# Shaping a nanobody against a sigma factor domain protein

An arginine reaches out from a target helix to hydrogen-bond with the starting nanobody's backbone, while hydrophobic residues and acidic side chains fill out the site. The target is an RNA polymerase sigma factor 70 region 4 type 2 domain-containing protein from Planctomycetia. Every structure and binding change here is computed, not measured.

Target sequence: MTPEMLANLISAHAAPLVLFARQWCALPDDVVQEAFVQLHLQQPPPDDPVAWLYRVVRNRAVSASRSDRRRRDRESRRAVDAGWFQPAPDGDRLDRIAAMDALQELPLPEREIIIAHLWGGLTFAQIGGLVDCSAATAFRRYQTALQQLRTRLGVSCPNSN

Starting nanobody: QVQLVESGGGLVQAGGSLRLSCAASGRTFDLILVGWFRQAQGKEREFVATINLLTGRTYYTNSVKGRFTISRDDATNTVYLQMNSLKPEDTAIYYCAAATTWNGSNRLSPSTVNYWGQGTQVTVSS

In silico complex, binder last:
Amino acid sequence: MTPEMLANLISAHAAPLVLFARQWCALPDDVVQEAFVQLHLQQPPPDDPVAWLYRVVRNRAVSASRSDRRRRDRESRRAVDAGWFQPAPDGDRLDRIAAMDALQELPLPEREIIIAHLWGGLTFAQIGGLVDCSAATAFRRYQTALQQLRTRLGVSCPNSN
Amino acid sequence: QVQLVESGGGLVQAGGSLRLSCAASGRTFDLILVGWFRQAQGKEREFVATINLLTGRTYYTNSVKGRFTISRDDATNTVYLQMNSLKPEDTAIYYCAAATTWNGSNRLSPSTVNYWGQGTQVTVSS
């Protein structure tokens, strides 16, 4: 994998991967950074680097959450659940906050599918590979999760009810 | 698949108003951002306005703020662009655009648009 290809992947995918990883772990930036290091070292390079990155980040974030929970039990009073999501320069910040708040109301399996497609841009075939189901099943799960997300956001929408 | 059909374009004098419609049909459930671009002769297609169907919020390019209003009717899967206080500089082909993903920005980019309409001409005479 060329340095240019790696830089392009970082530029396009680091932010959605951080959002994805923080569904499990307290230090998602470290998990995502390590995944890009592993991608750089991978021989031969994976055929689908984006799908590979999401799988590696998912596995590492789950593992890190178990370690974080043990460490957090000792440090709980000092822990701040700071937003990992960086504010945008324009007016998008409020929408991002509202979407993240609504996502926390969903079960984790639904959250990962929403983030992978909506923010990560993964196809339903790629998501199926990530969560071990068919593309058709991934699409149906996405539709159900998206409806739940819309319902929660609709309470704050101008055309409420 | 989704089809987008624009209507409501035409000729209008400066200071006048037009309302554009974008009717969406097909598998519209997955649409997250719907909006408008415009392309004046000899220029690149530029962003005009977006409505986020997930949050209901609306976004405008600076040159149209206060003059243009984007809205939706979910019952008919139609998005409107109300254009008031029209200027000759608003003359362009107006395109409806829709995206099925949202990268956290409500400013649509041509590279992330999944569906385009065929366009409707708006001409503003002085």
């Amino acid at each position: 994998m060329t340095p240019e290809m790696l830089a392009n992947l970082i530029s396009a995918h680091a932010a959605p991967l951080v959002l994805f990883a923080r569904q499990w772990c307290a230090l998602p930036d470290d998990v995502v950074q390590e995944a890009f290091v592993q991608l750089h070292l991978q021989q031969p390079p994976p055929d689908d680097p984006v799908a590979w990155l999401y799988r590696v980040v998912r596995n590492r974030a789950v593992s890190a959450s178990r370690s974080d929970r043990r460490r957090r039990d000792r440090e709980s009073r000092r822990a701040v659940d700071a937003g990992w999501f960086q504010p945008a320069p324009d007016g998008d910040r409020l929408d991002r906050i509202a979407a993240m708040d609504a996502l926390q109301e969903l079960p984790l399996p639904e959250r990962e599918i929403i983030i992978a497609h909506l923010w990560g841009g993964l196809t339903f075939a790629q998501i199926g590979g990530l969560v071990d189901c068919s593309a058709a099943t991934a699409f149906r799960r996405y539709q159900t999760a998206l409806q739940q997300l819309r319902t929660r956001l609709g309470v704050s929408c101008p055309n409420s009810n | 698949q989704v089809q987008l059909v624009e209507s409501g374009g035409g000729l209008v004098q400066a200071g006048g108003s037009l309302r554009l419609s974008c009717a969406a049909s097909g598998r519209t459930f997955d649409l997250i951002l719907v909006g408008w671009f415009r392309q004046a002769q000899g220029k690149e297609r530029e962003f005009v306005a977006t409505i986020n169907l997930l949050t209901g919020r609306t976004y405008y390019t600076n040159s149209v703020k206060g003059r243009f209003t984007i809205s939706r009717d979910d019952a008919t899967n139609t998005v409107y662009l109300q254009m008031n206080s029209l200027k000759p500089e608003d003359t362009a082909i107006y395109y409806c655009a829709a995206a099925t993903t949202w990268n956290g920005s409500n400013r649509l980019s041509p590279s992330t648009v999944n569906y385009w309409g065929q366009g409707t001409q708006v001409t503003v005479s002085s």

Numbering runs sequentially along each chain, not by an antibody scheme. Each round makes swaps in the nanobody's binding loops (CDR1, CDR2 and CDR3) and is compared with the running best.

## CDR3 and its neighboring loops

Problem: What do L31K in CDR1 and N103L in CDR3 do?

Solution: Computed binding goes down sharply, and the starting design stays. Binder Leu31 originally hydrogen-bonds through its backbone to target Arg150, while Asn103 grazes target Leu118 and Trp119. The variant cannot be placed reliably. Lysine may repel Arg150, but neither swap is tested alone.

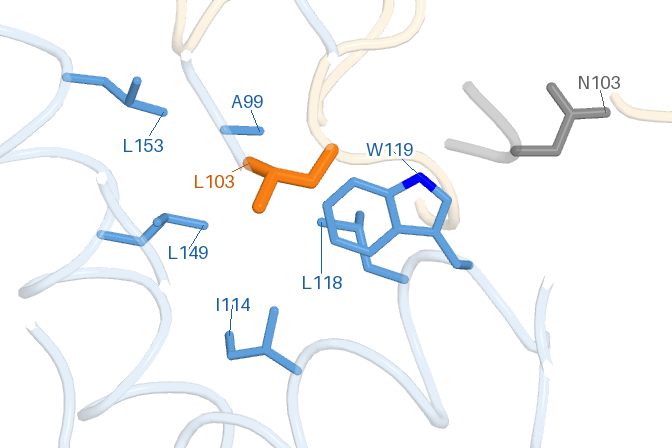
N103L is overlaid on the earlier pose near target Leu118 and Trp119, with the old side chain gray, the new orange and the target blue. Dashes in these pictures mark polar contacts in a single prediction; a bond that most other predictions lack is treated as absent in the text.

Problem: How do G56N in CDR2 and T100N in CDR3 fare?

Solution: The modelled interaction gets stronger, making this the running best. Where glycine only brushes target Cys157, Asn56 rests against target Pro158 and Asn159. Position 100 keeps its faint contacts, so the added loop packing is the likelier, though unproven, cause.

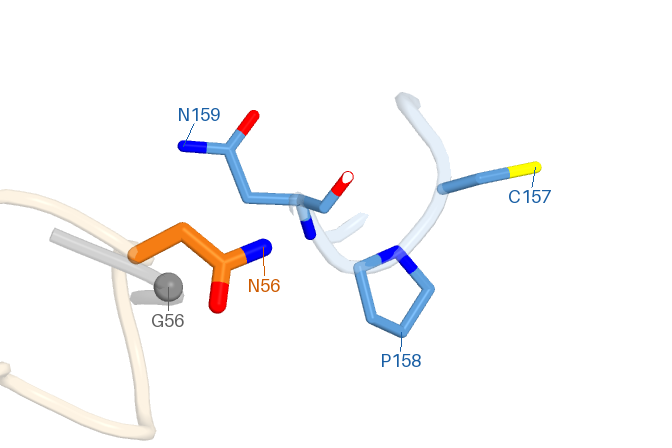
G56N is shown with target Cys157, Pro158 and Asn159.

Problem: What follows from T101G and G104N in CDR3?

Solution: Computed binding goes down, and both are dropped. Gly101 gives up light contact with target His117 and Gly121, Asn104 gains nothing firm, and binder Trp102 stops leaning on target Arg96. Moving the glycine may reshape the loop around that tryptophan.

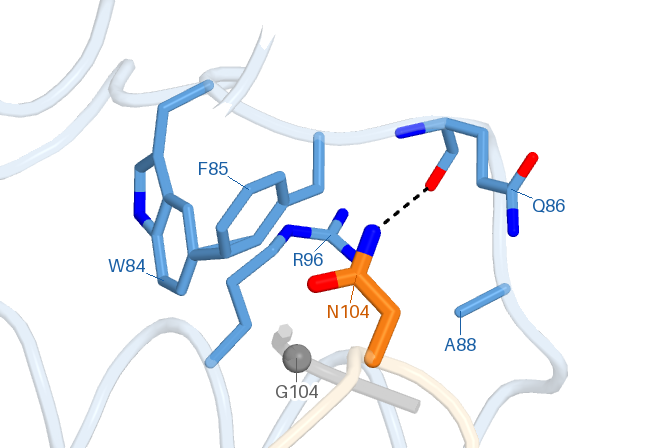
G104N appears near target Phe85 and Arg96.

## CDR1, CDR2 and the helices they face

Problem: What happens with D30L in CDR1 and R57G in CDR2?

Solution: Computed binding goes up, and both carry forward. Binder position 30 trades a hydrogen bond to target Gln143 for packing against Phe124, Phe139 and Tyr142. Gly57 forfeits arginine's salt bridge to target Asp95, while binder Thr28, Leu54 and Asp74 gain contacts. Leucine plausibly suits the aromatic patch better than a charge does, though the swaps are not separated.

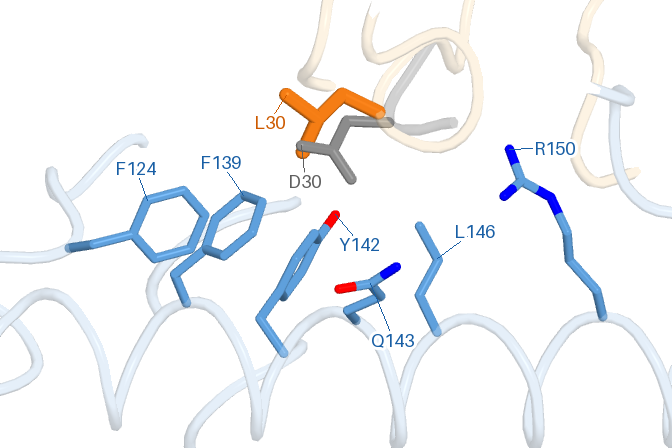
D30L is drawn with target Phe124, Phe139 and Tyr142.

Problem: Where do F29R in CDR1 and Y59N in CDR2 lead?

Solution: The modelled interaction gets much weaker, so neither is kept. Binder Phe29 lies against target Phe139 and Gln143, its backbone bonded to Arg150; Arg29 meets target Ser160 instead. Asn59 loses tyrosine's contact with target Pro89. A positive charge probably fits poorly between the aromatic patch and Arg150.

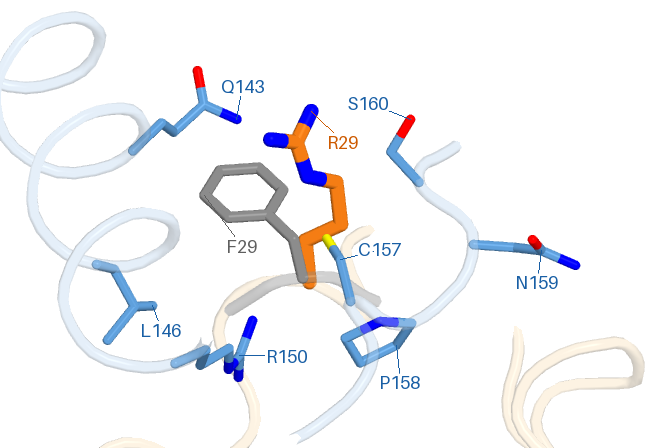
F29R is shown with target Gln143, Arg150 and Ser160.

Problem: What about R27P and F29M, both in CDR1?

Solution: Computed binding holds about level, leaving the running best in place. Pro27 and Met29 both lose target Phe139, but methionine retains the Gln143 packing and the backbone bond to Arg150. This suggests that position 29 can accept another large hydrophobic residue.

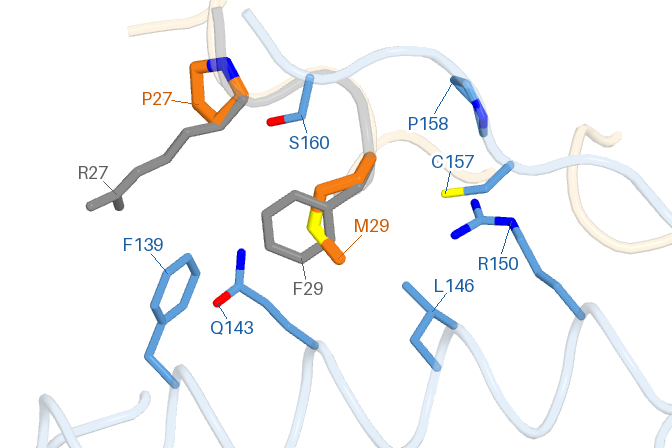
F29M and R27P appear with target Phe139, Gln143 and Arg150.

Problem: How does the design respond to L54M and T55G in CDR2?

Solution: Computed binding goes far down, and the pair is discarded. Beforehand, binder Leu54 nestles against target Leu149 and Leu153, and Thr55 hydrogen-bonds to target Asp95. Afterward, no dependable pose emerges. Losing the hydroxyl, changing the hydrophobic shape or loosening the loop could each contribute.

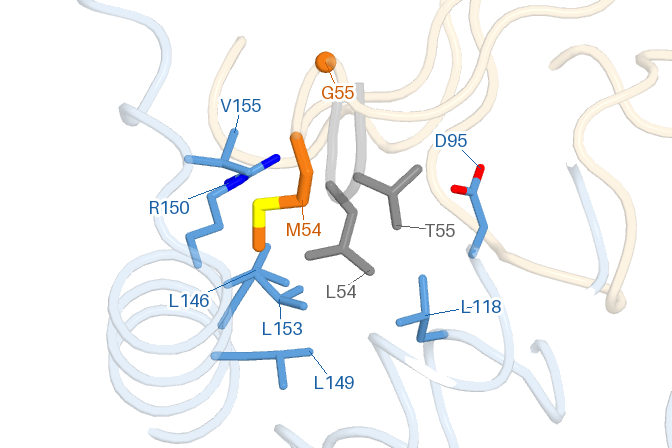
L54M and T55G are overlaid on the earlier pose beside target Asp95, Leu149 and Leu153.

Problem: What does Y59F in CDR2 do alone?

Solution: The modelled interaction is essentially unchanged, and tyrosine stays. Without its hydroxyl, the ring leaves target Pro89 and only skims Asp92. The Pro89 contact therefore seems dispensable, which points toward F29R as the larger liability in its earlier pairing with Y59N.

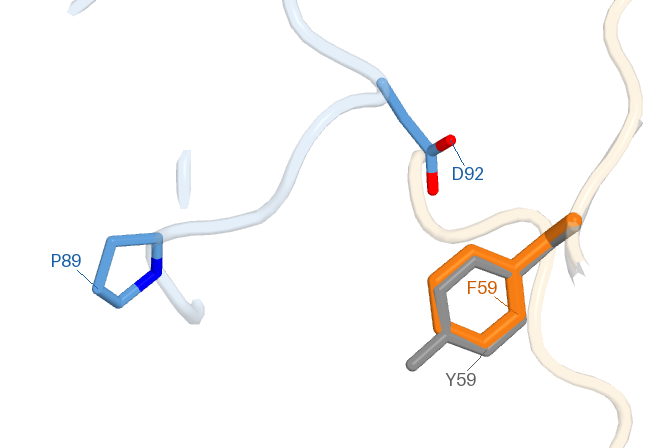
Y59F is drawn beside target Pro89 and Asp92.

Problem: And what does R27H in CDR1 do alone?

Solution: The modelled interaction gets stronger, giving a new running best. Histidine lies against target Phe139, as arginine does. Elsewhere, binder Phe29 gains target Tyr142 and binder Leu54 gains target Arg150, while the Pro89 contact disappears. The compact ring may let its neighbors settle closer.

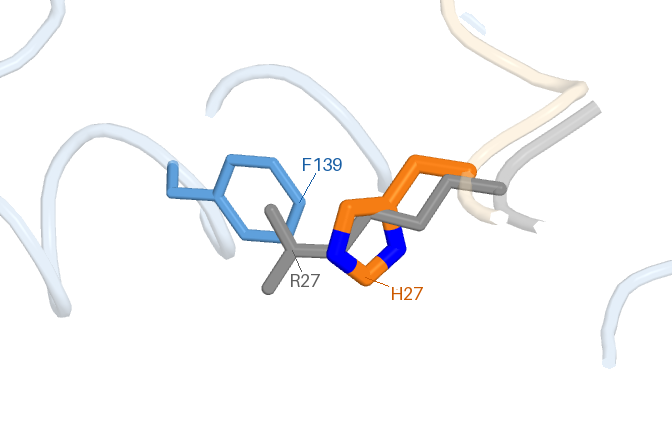
R27H is shown next to target Phe139.

## Around target Asp92, Asp95 and Trp119

Problem: What comes of H27L in CDR1 with W102K in CDR3?

Solution: Computed binding goes down steeply, and both are rejected. Binder Trp102 sits against target Asp95, Arg96, Ala99 and Trp119, with its backbone bonded to Leu118 and Trp119. Lys102 finds no lasting contact, and the nanobody docks differently, taking position 27 from target Phe139 to Trp119. Tryptophan looks like an anchor, although this round does not isolate it.

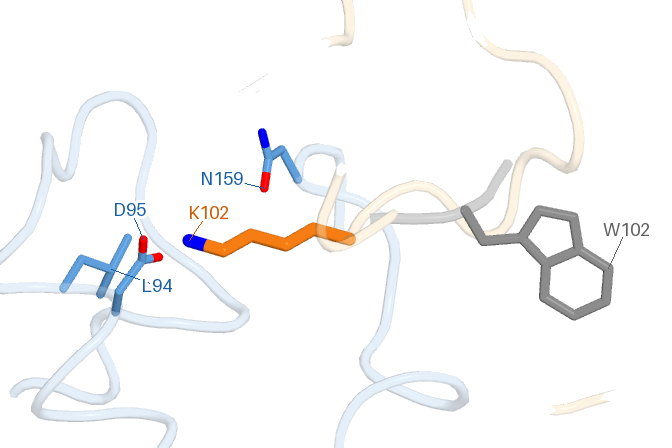
W102K appears with target Leu94, Asp95 and Asn159, the old binder overlaid on the new pose.

Problem: How does T55F in CDR2 turn out?

Solution: The modelled interaction gets weaker, so threonine remains. Phenylalanine adds packing with target Ala98, Ala99 and Leu153 but cannot hydrogen-bond to Asp95. Bonds from binder Thr28 and Leu53 also vanish. A small polar group apparently serves better here than extra hydrophobic surface.

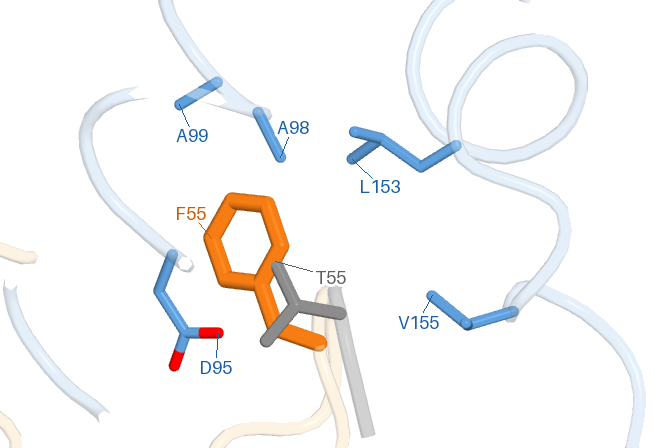
T55F is drawn among target Asp95, Ala98, Ala99 and Leu153.

Problem: What is the effect of S105N in CDR3?

Solution: Computed binding stays about the same, and the swap is not adopted. Serine grazes target Pro89 and Asp92, and asparagine extends that light touch to Gln86, Pro87 and Ala88 without forming anything firm.

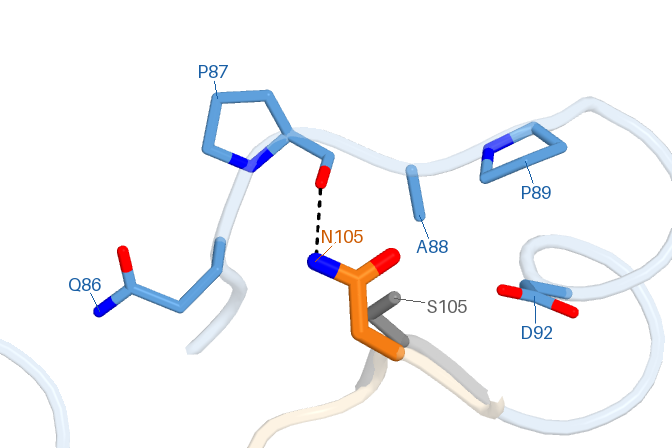
S105N is shown along target Gln86 to Pro89 and Asp92.

Problem: What if G57P in CDR2 accompanies S105V in CDR3?

Solution: Computed binding goes down, and the running best stands. Val105 remains loosely engaged, like serine. Pro57 presses on target Asp95, which glycine hardly reaches, and binder Thr55 loses its hydrogen bond there. Rigid proline may distort CDR2, though valine could share the blame.

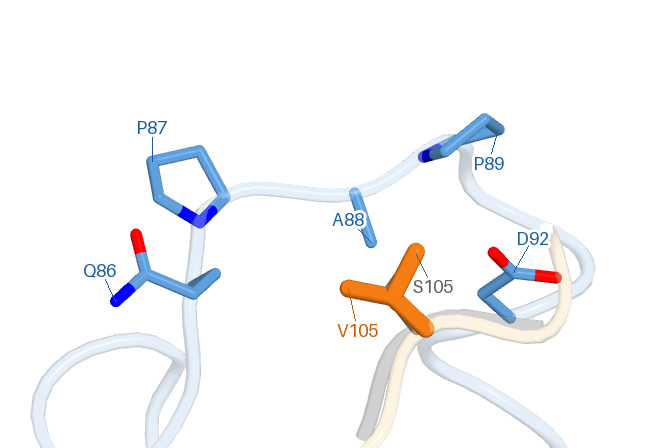
S105V appears near target Gln86 to Pro89 and Asp92.

## CDR3 beside target His117 and Leu118

Problem: What results from T101S and N103R in CDR3?

Solution: The modelled interaction gets far weaker, and neither carries forward. Ser101 preserves threonine's packing on target Leu118, and the previously peripheral position 103 gains a backbone bond to it. However, binder His27 loses target Phe139, and binder Phe29 and Leu30 lose target Tyr142. The local gain may come at the cost of unseating CDR1.

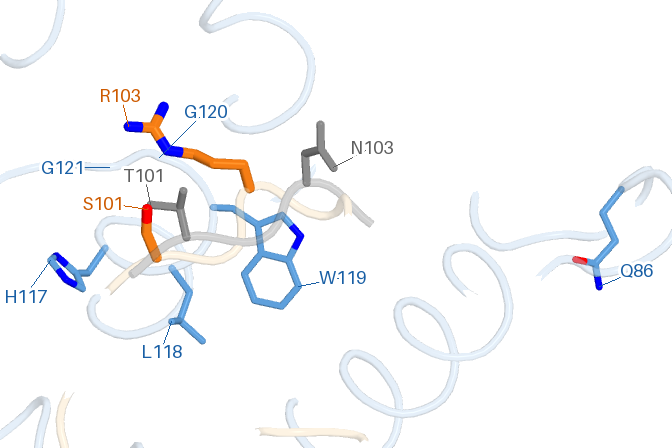
N103R and T101S are drawn with target His117, Leu118 and Trp119.

Problem: How does N100W in CDR3 compare?

Solution: Computed binding goes down a long way, so asparagine is retained. Tryptophan replaces glancing contacts with packing on target His117 and Gly121, yet binder His27, Thr28 and Phe29 lose contacts with target Phe139, Asn159 and Tyr142, respectively. Its bulk may wedge CDR1 away.

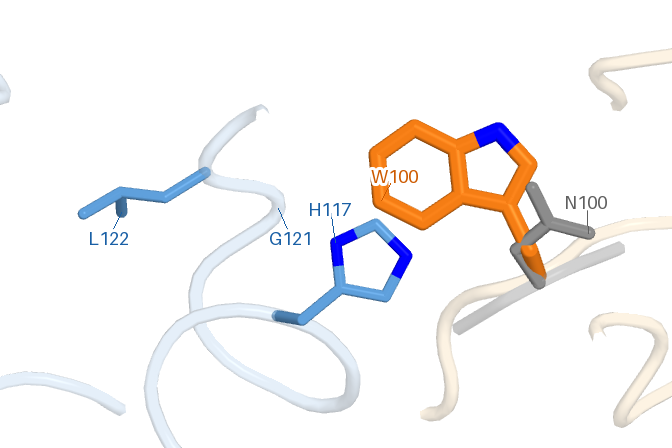
N100W is shown with target His117, Gly121 and Leu122.

## The whole interface

The overall best design combines R27H, D30L, G56N, R57G and T100N. Its modelled interaction is much stronger than the starting design's, and its interface is predicted with confidence.

Final nanobody: QVQLVESGGGLVQAGGSLRLSCAASGHTFLLILVGWFRQAQGKEREFVATINLLTNGTYYTNSVKGRFTISRDDATNTVYLQMNSLKPEDTAIYYCAAANTWNGSNRLSPSTVNYWGQGTQVTVSS

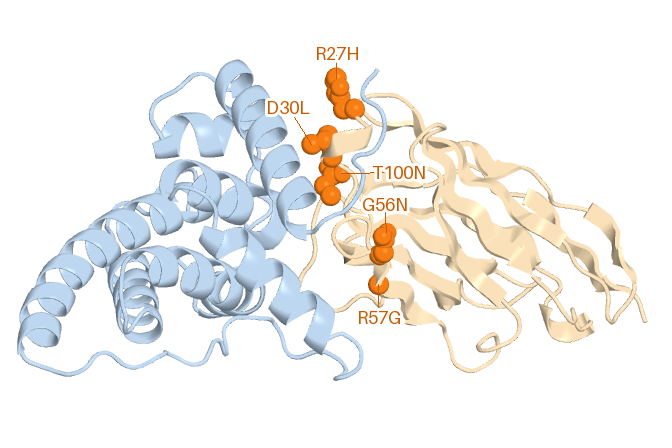
The final complex shows the target in pale blue, the binder in pale orange and the changed side chains as orange spheres.

The predictions favor a CDR1 that covers the target's aromatic patch, with histidine at 27, a large hydrophobic residue at 29 and leucine at 30. Binder Ile32 and Leu54 add hydrophobic packing, while the backbones of 29, 31 and 53 hold target Arg150. Binder Thr28 and framework Asp74 and Asn77 hydrogen-bond to target Asn159.

Around the target's aspartates, the predictions favor keeping binder Trp102 for broad packing, Thr55 and Asn106 for hydrogen bonds, and glycine at 57. A modest polar residue suits 100, while 59 and 105 tolerate conservative swaps. The predictions argue against bulk at 55 or 100 and, less certainly because those swaps come paired, against proline at 57 or positive charges at 29, 31, 102 and 103. Above all, they favor adding contacts only where the other loops stay seated.